Nanobody mutations against an ArsD family arsenic metallochaperone

The starting design is a 112-residue nanobody that sits with its CDR2, CDR3 and neighbouring framework against several loops and a helix of the target, an ArsD family arsenic metallochaperone from unclassified Theionarchaea.

Target sequence, possibly one domain of the protein: MPVHIEIYEFRANTCCSSDSCCGPKSSTESEIMEALLRQEFGSNVDIKRKDLTTADELPPAVEEAIQEHGATIEPLTVVNGKLVAKGALPNLYEFMRIVQENLGG

Starting nanobody: EVQLVESGGGLVQAGGSLRLSCVASGITVEDHVLAWYRQPPGNERDWVATIAGERIWYADSVKGRFTVSRDNAKNTLYLQMNSLEPEDTATYYCWDYNNDIWGQGTLVTVSS

Backbone model:
């Protein structure tokens, strides 16, 4: 059974200034992370990137995180229904460890 | 050029209501992630609410009392504030997440 990964984020847009965007450019980082995880785990992972503005249903942990911290807490990473990161993606080796733990489980 | 202009603040007694407006130019409010923040005197800005697409999120401290809406024809974001309490006293700001642009703010003072 593959490990199910969902990354909730706002769609990347044009930065409003050269020096600062209001949040991370999460769609670029999440695309790179998705590619790296698929290379490492192949069909053992099922990764979906979801747009917070259009997602029909959000996991309760995602709703709770947004209510607690506000709109800029993206990206939010959910692995097999459990929120494992908020505000930034896990780095690659942390993400690989999380995936391996869920494959063993 | 992106601009946000808040209005509707003032002095109100506890238990009262106010509606704040944020008139936008240079963007289409329907297409952007927009938020209300507030800064109580002598404190940091606190998140109040966010609207993105058809979704609206509220801070727990205002849920049930404050309501966000948009009027796309007037390119305006609203904050309806009911059951106001003295701790709601703050300068209220409209924020465009997409461009990282803030309005100049509108002061709300809630007296006991």
């Amino acid at each position: 059974m593959p490990v199910h990964i969902e990354i909730y984020e706002f769609r990347a847009n044009t930065c409003c200034s050269s020096d600062s965007c209001c949040g991370p450019k999460s769609s670029t980082e999440s695309e790179i992370m998705e590619a790296l995880l698929r290379q490492e785990f192949g069909s053992n992972v099922d990764i979906k990137r979801k747009d917070l503005t259009t997602a029909d249903e959000l996991p309760p942990a995602v709703e709770e995180a947004i209510q607690e911290h506000g709109a800029t807490i993206e990206p939010l990473t959910v692995v097999n229904g459990k929120l494992v990161a908020k505000g930034a993606l896990p780095n690659l080796y942390e993400f690989m460890r999380i995936v391996q733990e869920n494959l063993g489980g | 050029e992106v601009q946000l202009v808040e209005s509707g603040g003032g002095l109100v007694q506890a238990g009262g209501s106010l509606r704040l407006s944020c008139v936008a130019s240079g963007i289409t409010v329907e297409d952007h992630v927009l938020a209300w923040y507030r800064q109580p005197p002598g404190n940091e800005r606190d998140w109040v609410a966010t609207i993105a697409g058809e979704r609206i999120w509220y801070a727990d401290s205002v849920k049930g009392r404050f309501t966000v809406s948009r009027d796309n024809a007037k390119n305006t974001l609203y904050l309806q504030m009911n059951s106001l309490e003295p701790e709601d006293t703050a300068t209220y700001y409209c924020w465009d997440y997409n461009n990282d642009i803030w309005g100049q703010g509108t002061l709300v003072t809630v007296s006991s």

All structures and outcomes here come from a computer model, so a higher score means better predicted binding and nothing has been measured. Residues are numbered sequentially along each chain, without an antibody numbering scheme.

Val33 of the binder's CDR1 and Tyr97 of its CDR3 both rest on the target's Phe10. That tyrosine also hydrogen bonds to target Glu74 and joins the binder's Trp95 against target Thr72, while the adjacent Asn98 meets target Asn13. In CDR2, Thr50 lies on target Ala71, Trp57 covers target Ile66, and Arg55 reaches target Leu58 and bonds to the backbone of target Ala55. Framework Trp47 leans on the target's Gln67 and Gly70, where the helix gives way to a loop. Each trial mutates the binder from the baseline, the best design so far.

Trial 1. Tyr97 to Lys, in CDR3, scores about level with the baseline. The lysine keeps the contact with target Phe10, gives up target Thr72, and replaces the hydrogen bond to target Glu74 with a salt bridge. The charge pairing plausibly makes up for the lost ring, and the starting design remains the baseline.

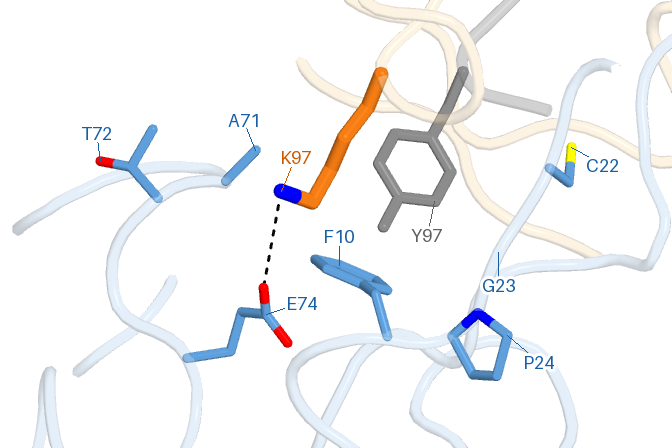
Tyr97 to Lys near target Phe10, Thr72 and Glu74, with the old side chain gray, the new one orange and target residues blue. Dashes in these pictures mark polar contacts in a single prediction; some don't hold up in repeat predictions, and the text doesn't count them.

Trial 2. Tyr97 to Trp with Asn98 to Asp scores below the baseline. The model cannot place this variant reliably, so its contacts are unknown. Tryptophan lacks the hydroxyl that suited target Glu74, and aspartate adds negative charge nearby. Either could be responsible, and neither is kept.

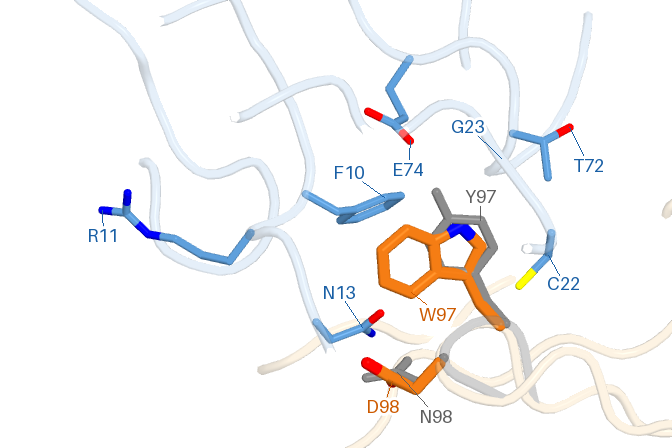
Tyr97 to Trp and Asn98 to Asp, laid onto the earlier design's pose near target Phe10, Asn13 and Glu74.

Trial 3. Thr50 to Ile and Ala59 to Leu, both in CDR2, together score far above the baseline. Where threonine met only target Ala71, isoleucine spreads across the target's Gly70, Ala71 and Thr72. Binder residue 59 just grazes target Gln67 before and after. Elsewhere, the binder's Trp47 gains a hydrogen bond to the backbone of target Gln67, its Arg55 reaches target Thr53, and its Trp57 reaches target Leu52. A larger nonpolar side chain on a loop of small residues is an appealing explanation, though neither mutation is tested alone. Both enter the baseline.

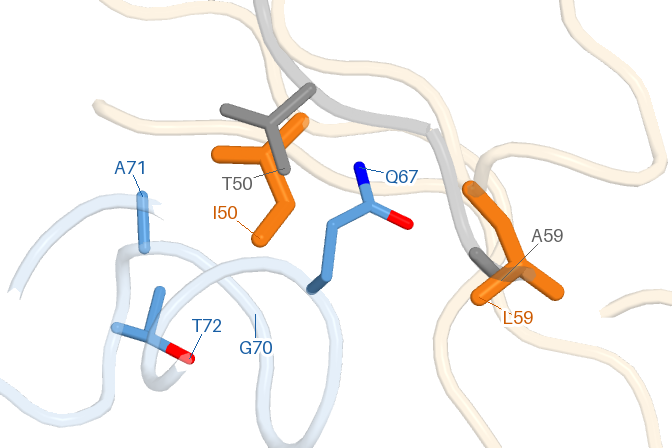
Thr50 to Ile and Ala59 to Leu beside target Gln67, Gly70, Ala71 and Thr72.

Trial 4. Combining Ile50 to Ser, Tyr97 to Thr and Asn98 to Gln scores far below the baseline. No dependable binding position emerges. Short polar side chains probably cannot cover the target's Gly70 to Thr72 loop and Phe10 as the isoleucine and tyrosine do, but the three effects cannot be separated. The baseline stands.

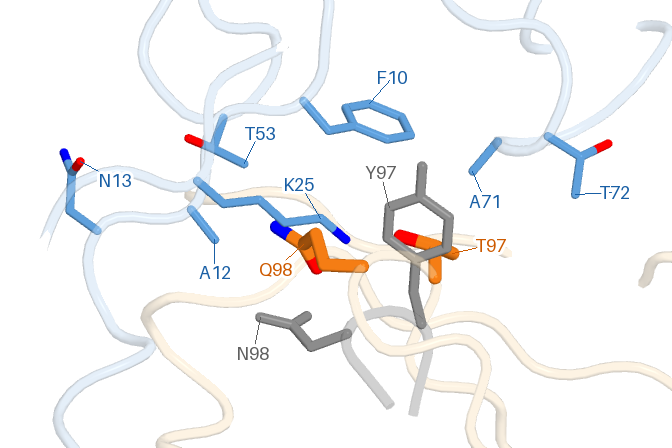
Tyr97 to Thr and Asn98 to Gln near target Phe10, Asn13 and Thr72.

Trial 5. His32 to Asn, in CDR1, with Tyr97 to Asp also scores far below the baseline. The variant's placement is uncertain. The histidine had no consistent contact to lose, so suspicion falls on the aspartate, which removes a ring from target Phe10 and could repel target Glu74. Both are dropped.

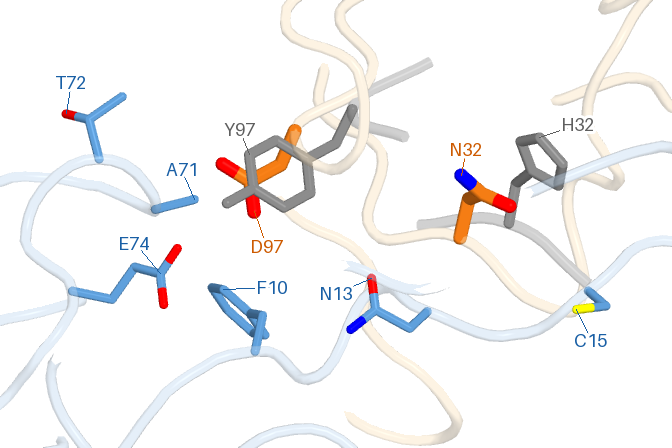
Tyr97 to Asp and His32 to Asn near target Phe10, Asn13 and Glu74.

Trial 6. With His32 to Leu and Trp57 to Met, the design scores below the baseline. The tryptophan spanned the target's Phe10, Leu52, Ile66 and Ala71, of which methionine keeps only Ile66, and the new leucine merely brushes target Cys15. The binder's Glu54 gains contacts with target Thr53 and Thr54, but its Ile50 loses target Gly70 and Thr72. A flexible chain seems a poor substitute for a broad ring on this nonpolar patch, although the leucine may contribute. Neither is retained.

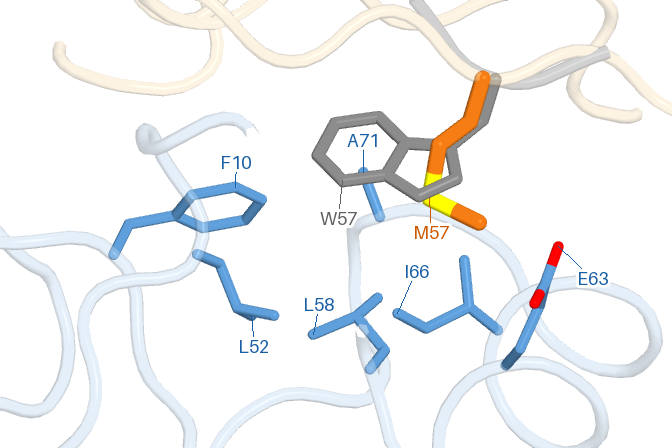
Trp57 to Met among target Phe10, Leu52, Ile66 and Ala71.

Trial 7. Asp31 to Ser, alone in CDR1, scores far below the baseline. The aspartate residue made a backbone hydrogen bond with target Asn13, whereas the serine makes no lasting contact. Serine has the same backbone, so the effect may be indirect, through how the loop sits. The contacts do not really explain so large a drop, and Asp31 stays.

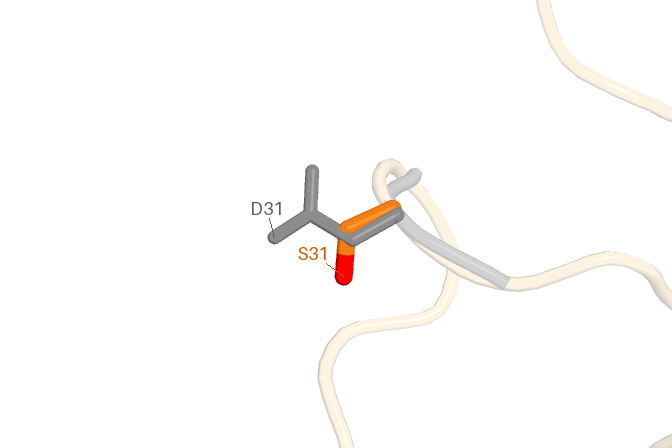
Asp31 to Ser, with the old binder laid onto the new pose and no target residue close enough to draw.

Trial 8. The CDR2 pair Ile50 to Glu and Ala52 to Phe scores far below the baseline. The glutamate hydrogen bonds to the backbone of target Ala71 and Thr72, and the phenylalanine extends the alanine's contact with target Phe10 to target Pro24 and Thr53. However, the binder's Trp57 leaves target Ile66, its Tyr97 trades target Phe10 for Lys25, and its Trp47 loses the bond to target Gln67. The new contacts apparently cost more than they bring, perhaps by burying a charge or crowding the interface. The pair is discarded.

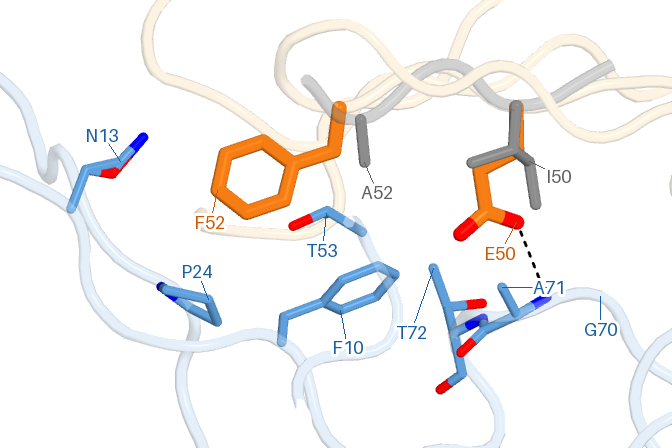
Ile50 to Glu and Ala52 to Phe near target Phe10, Pro24, Thr53, Ala71 and Thr72.

Trial 9. Arg55 to Ser, Tyr97 to Ala and Asn98 to Lys give a design that scores far below the baseline. The model finds no convincing arrangement for it. The arginine bonded to the backbone of target Leu52 and Ala55, and the tyrosine engaged target Phe10, Thr72 and Glu74. Shortening both probably removes support on separate parts of the site, and the lysine's role is unknown. The baseline is unchanged.

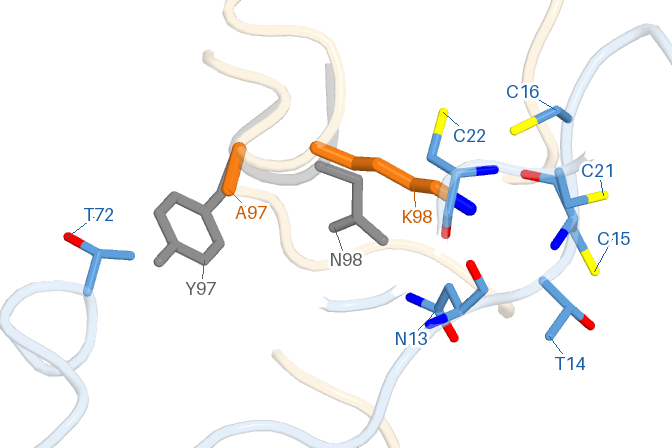
Tyr97 to Ala and Asn98 to Lys, laid onto the earlier design's pose near target Asn13, Thr14 and Thr72.

Trial 10. Ala52 to Gly by itself scores below the baseline. Without the methyl group, this CDR2 position loses target Phe10 and only skims target Thr53. The binder's Ile50 also loses target Thr72, and its Arg55 no longer bonds to the backbone of target Leu52. In this setting the methyl seems to help seat the loop, and alanine stays.

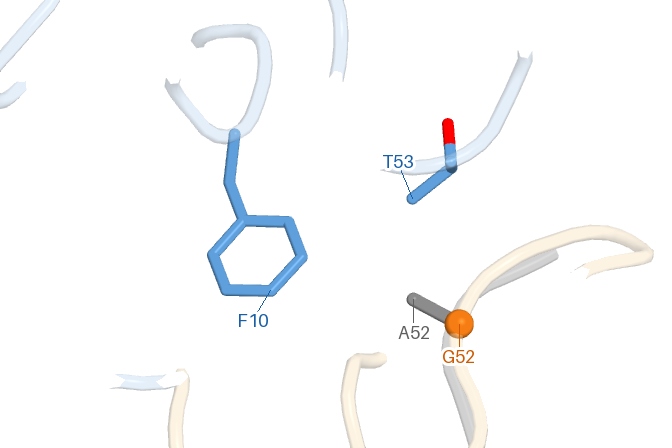
Ala52 to Gly beside target Phe10 and Thr53.

Trial 11. Thr28 to Phe, Ala52 to Gly and Tyr97 to Lys together score above the baseline. The binder shifts on the target. In CDR1, Phe28 meets target Ser17, where threonine had no regular partner. The binder's Lys97 lies against target Phe10 and Ala71 and forms a salt bridge with target Glu74, while its Arg55 gains one with target Glu63. The losses seen with glycine in trial 10 recur, and the binder's Trp47 leaves target His69. Glycine alone was unfavorable and lysine alone was neutral on the starting design, so the gain may come from the phenylalanine or from the combination in its new position. All three are carried forward.

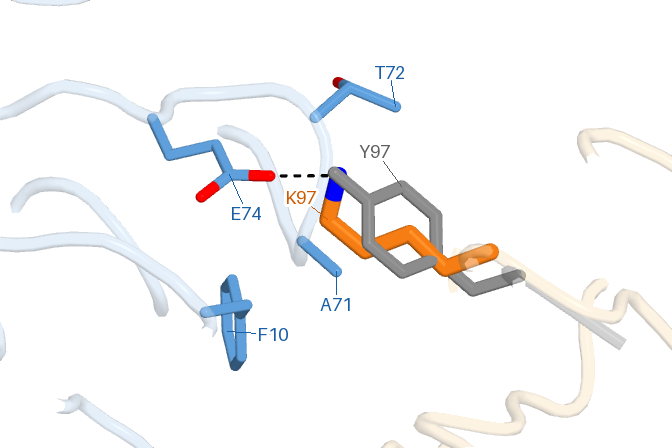
Tyr97 to Lys among target Phe10, Ala71, Thr72 and Glu74.

Trial 12. Asp31 to Glu, Ile50 to Tyr and Asn98 to Arg score far below the new baseline. The resulting complex is too uncertain to read. Binder residues 31 and 98 had only glancing contacts around target Asn13, whereas Ile50 sat directly on target Gly70 and Ala71. Tyrosine may be too bulky there, though it is not isolated. None is kept.

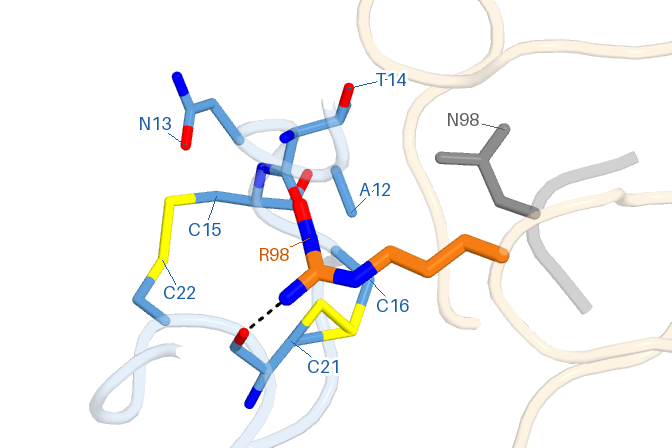
Asn98 to Arg near target Ala12, Asn13 and Thr14.

Trial 13. The combination of Ile50 to Thr, Gly52 to Ala and Lys97 to Trp scores far below the baseline. Again there is no trustworthy placement. Tryptophan cannot form the salt bridge with target Glu74, and the other two mutations restore starting residues that may not suit the shifted interface. The baseline holds.

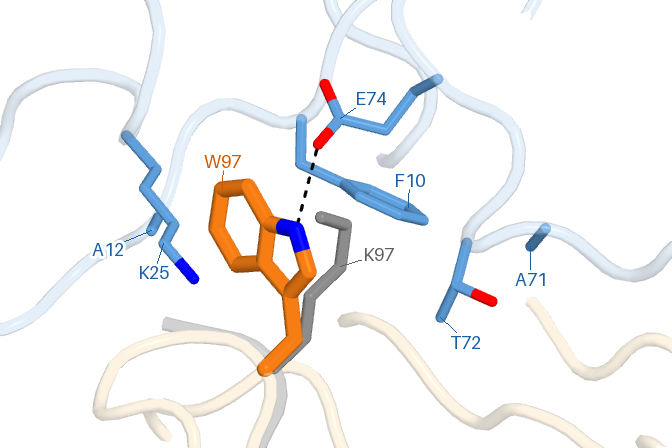
Lys97 to Trp near target Phe10, Ala71 and Glu74.

Trial 14. His32 to Asn with Ile50 to Thr and Gly52 to Ala likewise scores far below the baseline. Its position on the target is unresolved even though the binder keeps Lys97. The two reversions shared with trial 13 are therefore suspect, with threonine offering less nonpolar surface to target Gly70 and Ala71. Yet the asparagine, replacing a histidine that brushed target Asn13 and Thr14, also appeared in trial 5 and cannot be cleared. All are set aside.

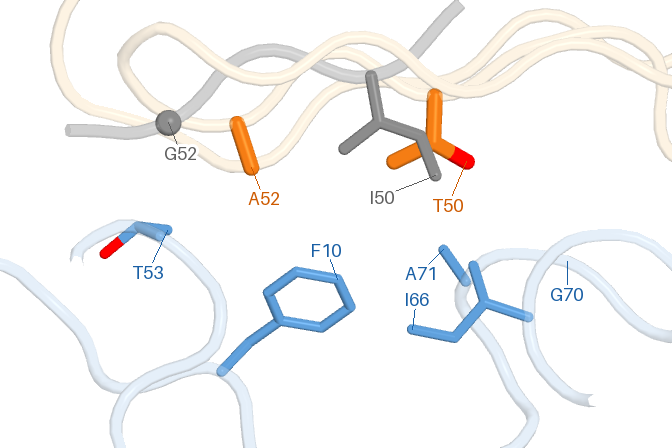
Ile50 to Thr and Gly52 to Ala near target Phe10, Thr53, Gly70 and Ala71.

Trial 15. Asp31 to Ser, on the present baseline, scores about the same. A faint contact with target Asn13 becomes a faint one with target Thr14. The backbone hydrogen bond lost in trial 7 is already absent, which may be why the same mutation now matters so little. The baseline keeps Asp31.

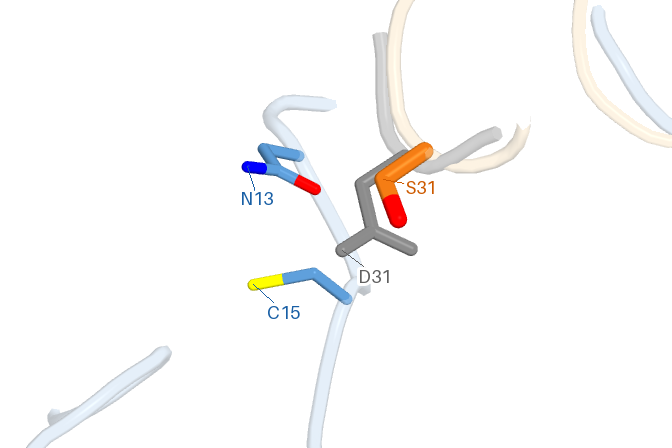
Asp31 to Ser near target Asn13 and Cys15.

Trial 16. Gly52 to Pro, Lys97 to Arg and Asn98 to Lys score far below the baseline. The model does not settle on a credible complex. Proline could distort CDR2, arginine keeps the charge facing target Glu74 but changes its shape, and lysine adds a charge beside the target's Ala12 to Thr14 stretch. The cause is unresolved and nothing is carried forward.

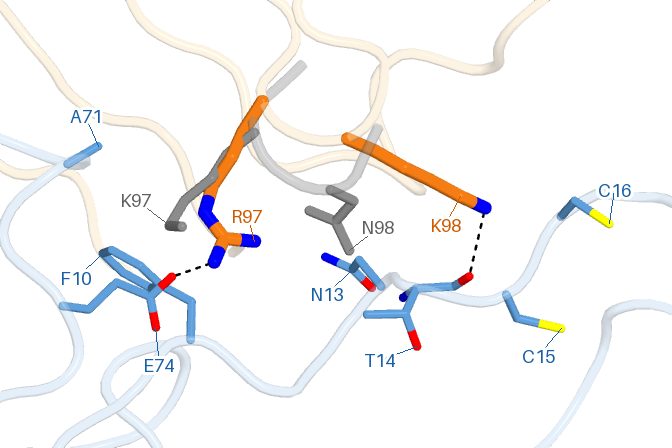
Lys97 to Arg and Asn98 to Lys near target Phe10, Asn13 and Glu74.

Trial 17. Tyr58 to Ile, in CDR2, scores above the baseline. This position makes a backbone hydrogen bond with target Gln67 both before and after, so the contacts do not explain the gain. A β-branched side chain might steady the strand, but that is conjecture. The mutation is kept.

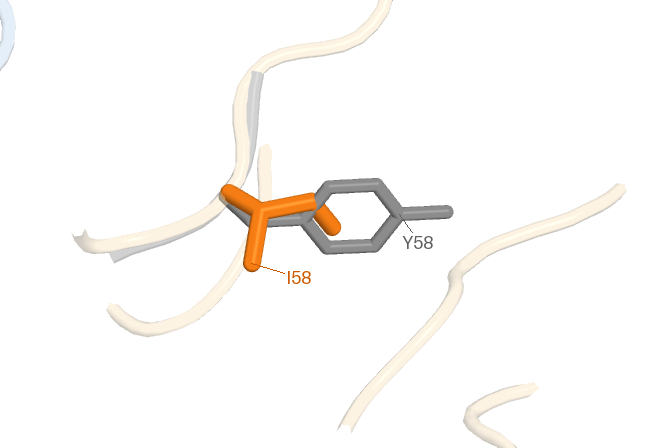
Tyr58 to Ile, with no target residue close enough to draw.

The best design is the one from trial 17, which scores far above the start and has a confidently predicted interface. It carries Thr28 to Phe, Thr50 to Ile, Ala52 to Gly, Tyr58 to Ile, Ala59 to Leu and Tyr97 to Lys.

Final nanobody: EVQLVESGGGLVQAGGSLRLSCVASGIFVEDHVLAWYRQPPGNERDWVAIIGGERIWILDSVKGRFTVSRDNAKNTLYLQMNSLEPEDTATYYCWDKNNDIWGQGTLVTVSS

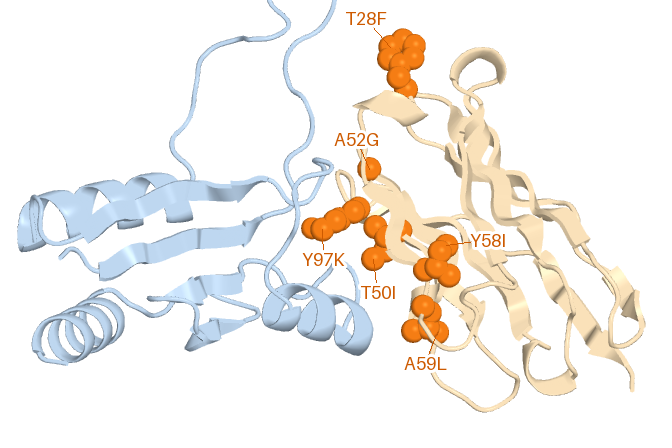
The whole final complex, with the target pale blue, the binder pale orange and side chains that differ from the start as orange spheres.

For this target, the predictions favor a nonpolar centre with positive charges reaching out to acidic residues. The centre calls for a medium-sized hydrophobic side chain like Ile50 on target Gly70 and Ala71, and a broad ring like Trp57 on target Ile66. The binder's Val33 on target Phe10, Trp95 on target Thr72 and Trp47 on target Gln67 and Gly70 complete it, though these were never varied. Binder position 97 does best with a side chain that both lies against target Phe10 and bonds to target Glu74, as lysine and tyrosine do, and the long, basic Arg55 pairs with target Glu63. Hydrogen bonds finish the site, from the binder's Trp47, Ile58 and Asp60 to target Gln67, and from the backbone of its Glu54 and Arg55 to that of target Thr53.

The predictions disfavor polar, charged or bulky replacements for the binder's Ile50, short or acidic residues at its position 97, and phenylalanine or proline at its position 52. Every variant that changes its Asn98 or His32 also scores lower. These warnings all come from combined mutations, so they are provisional. Binder positions 31 and 52 depend on their surroundings, and a mutation at either is worth reassessing whenever the modelled binder shifts.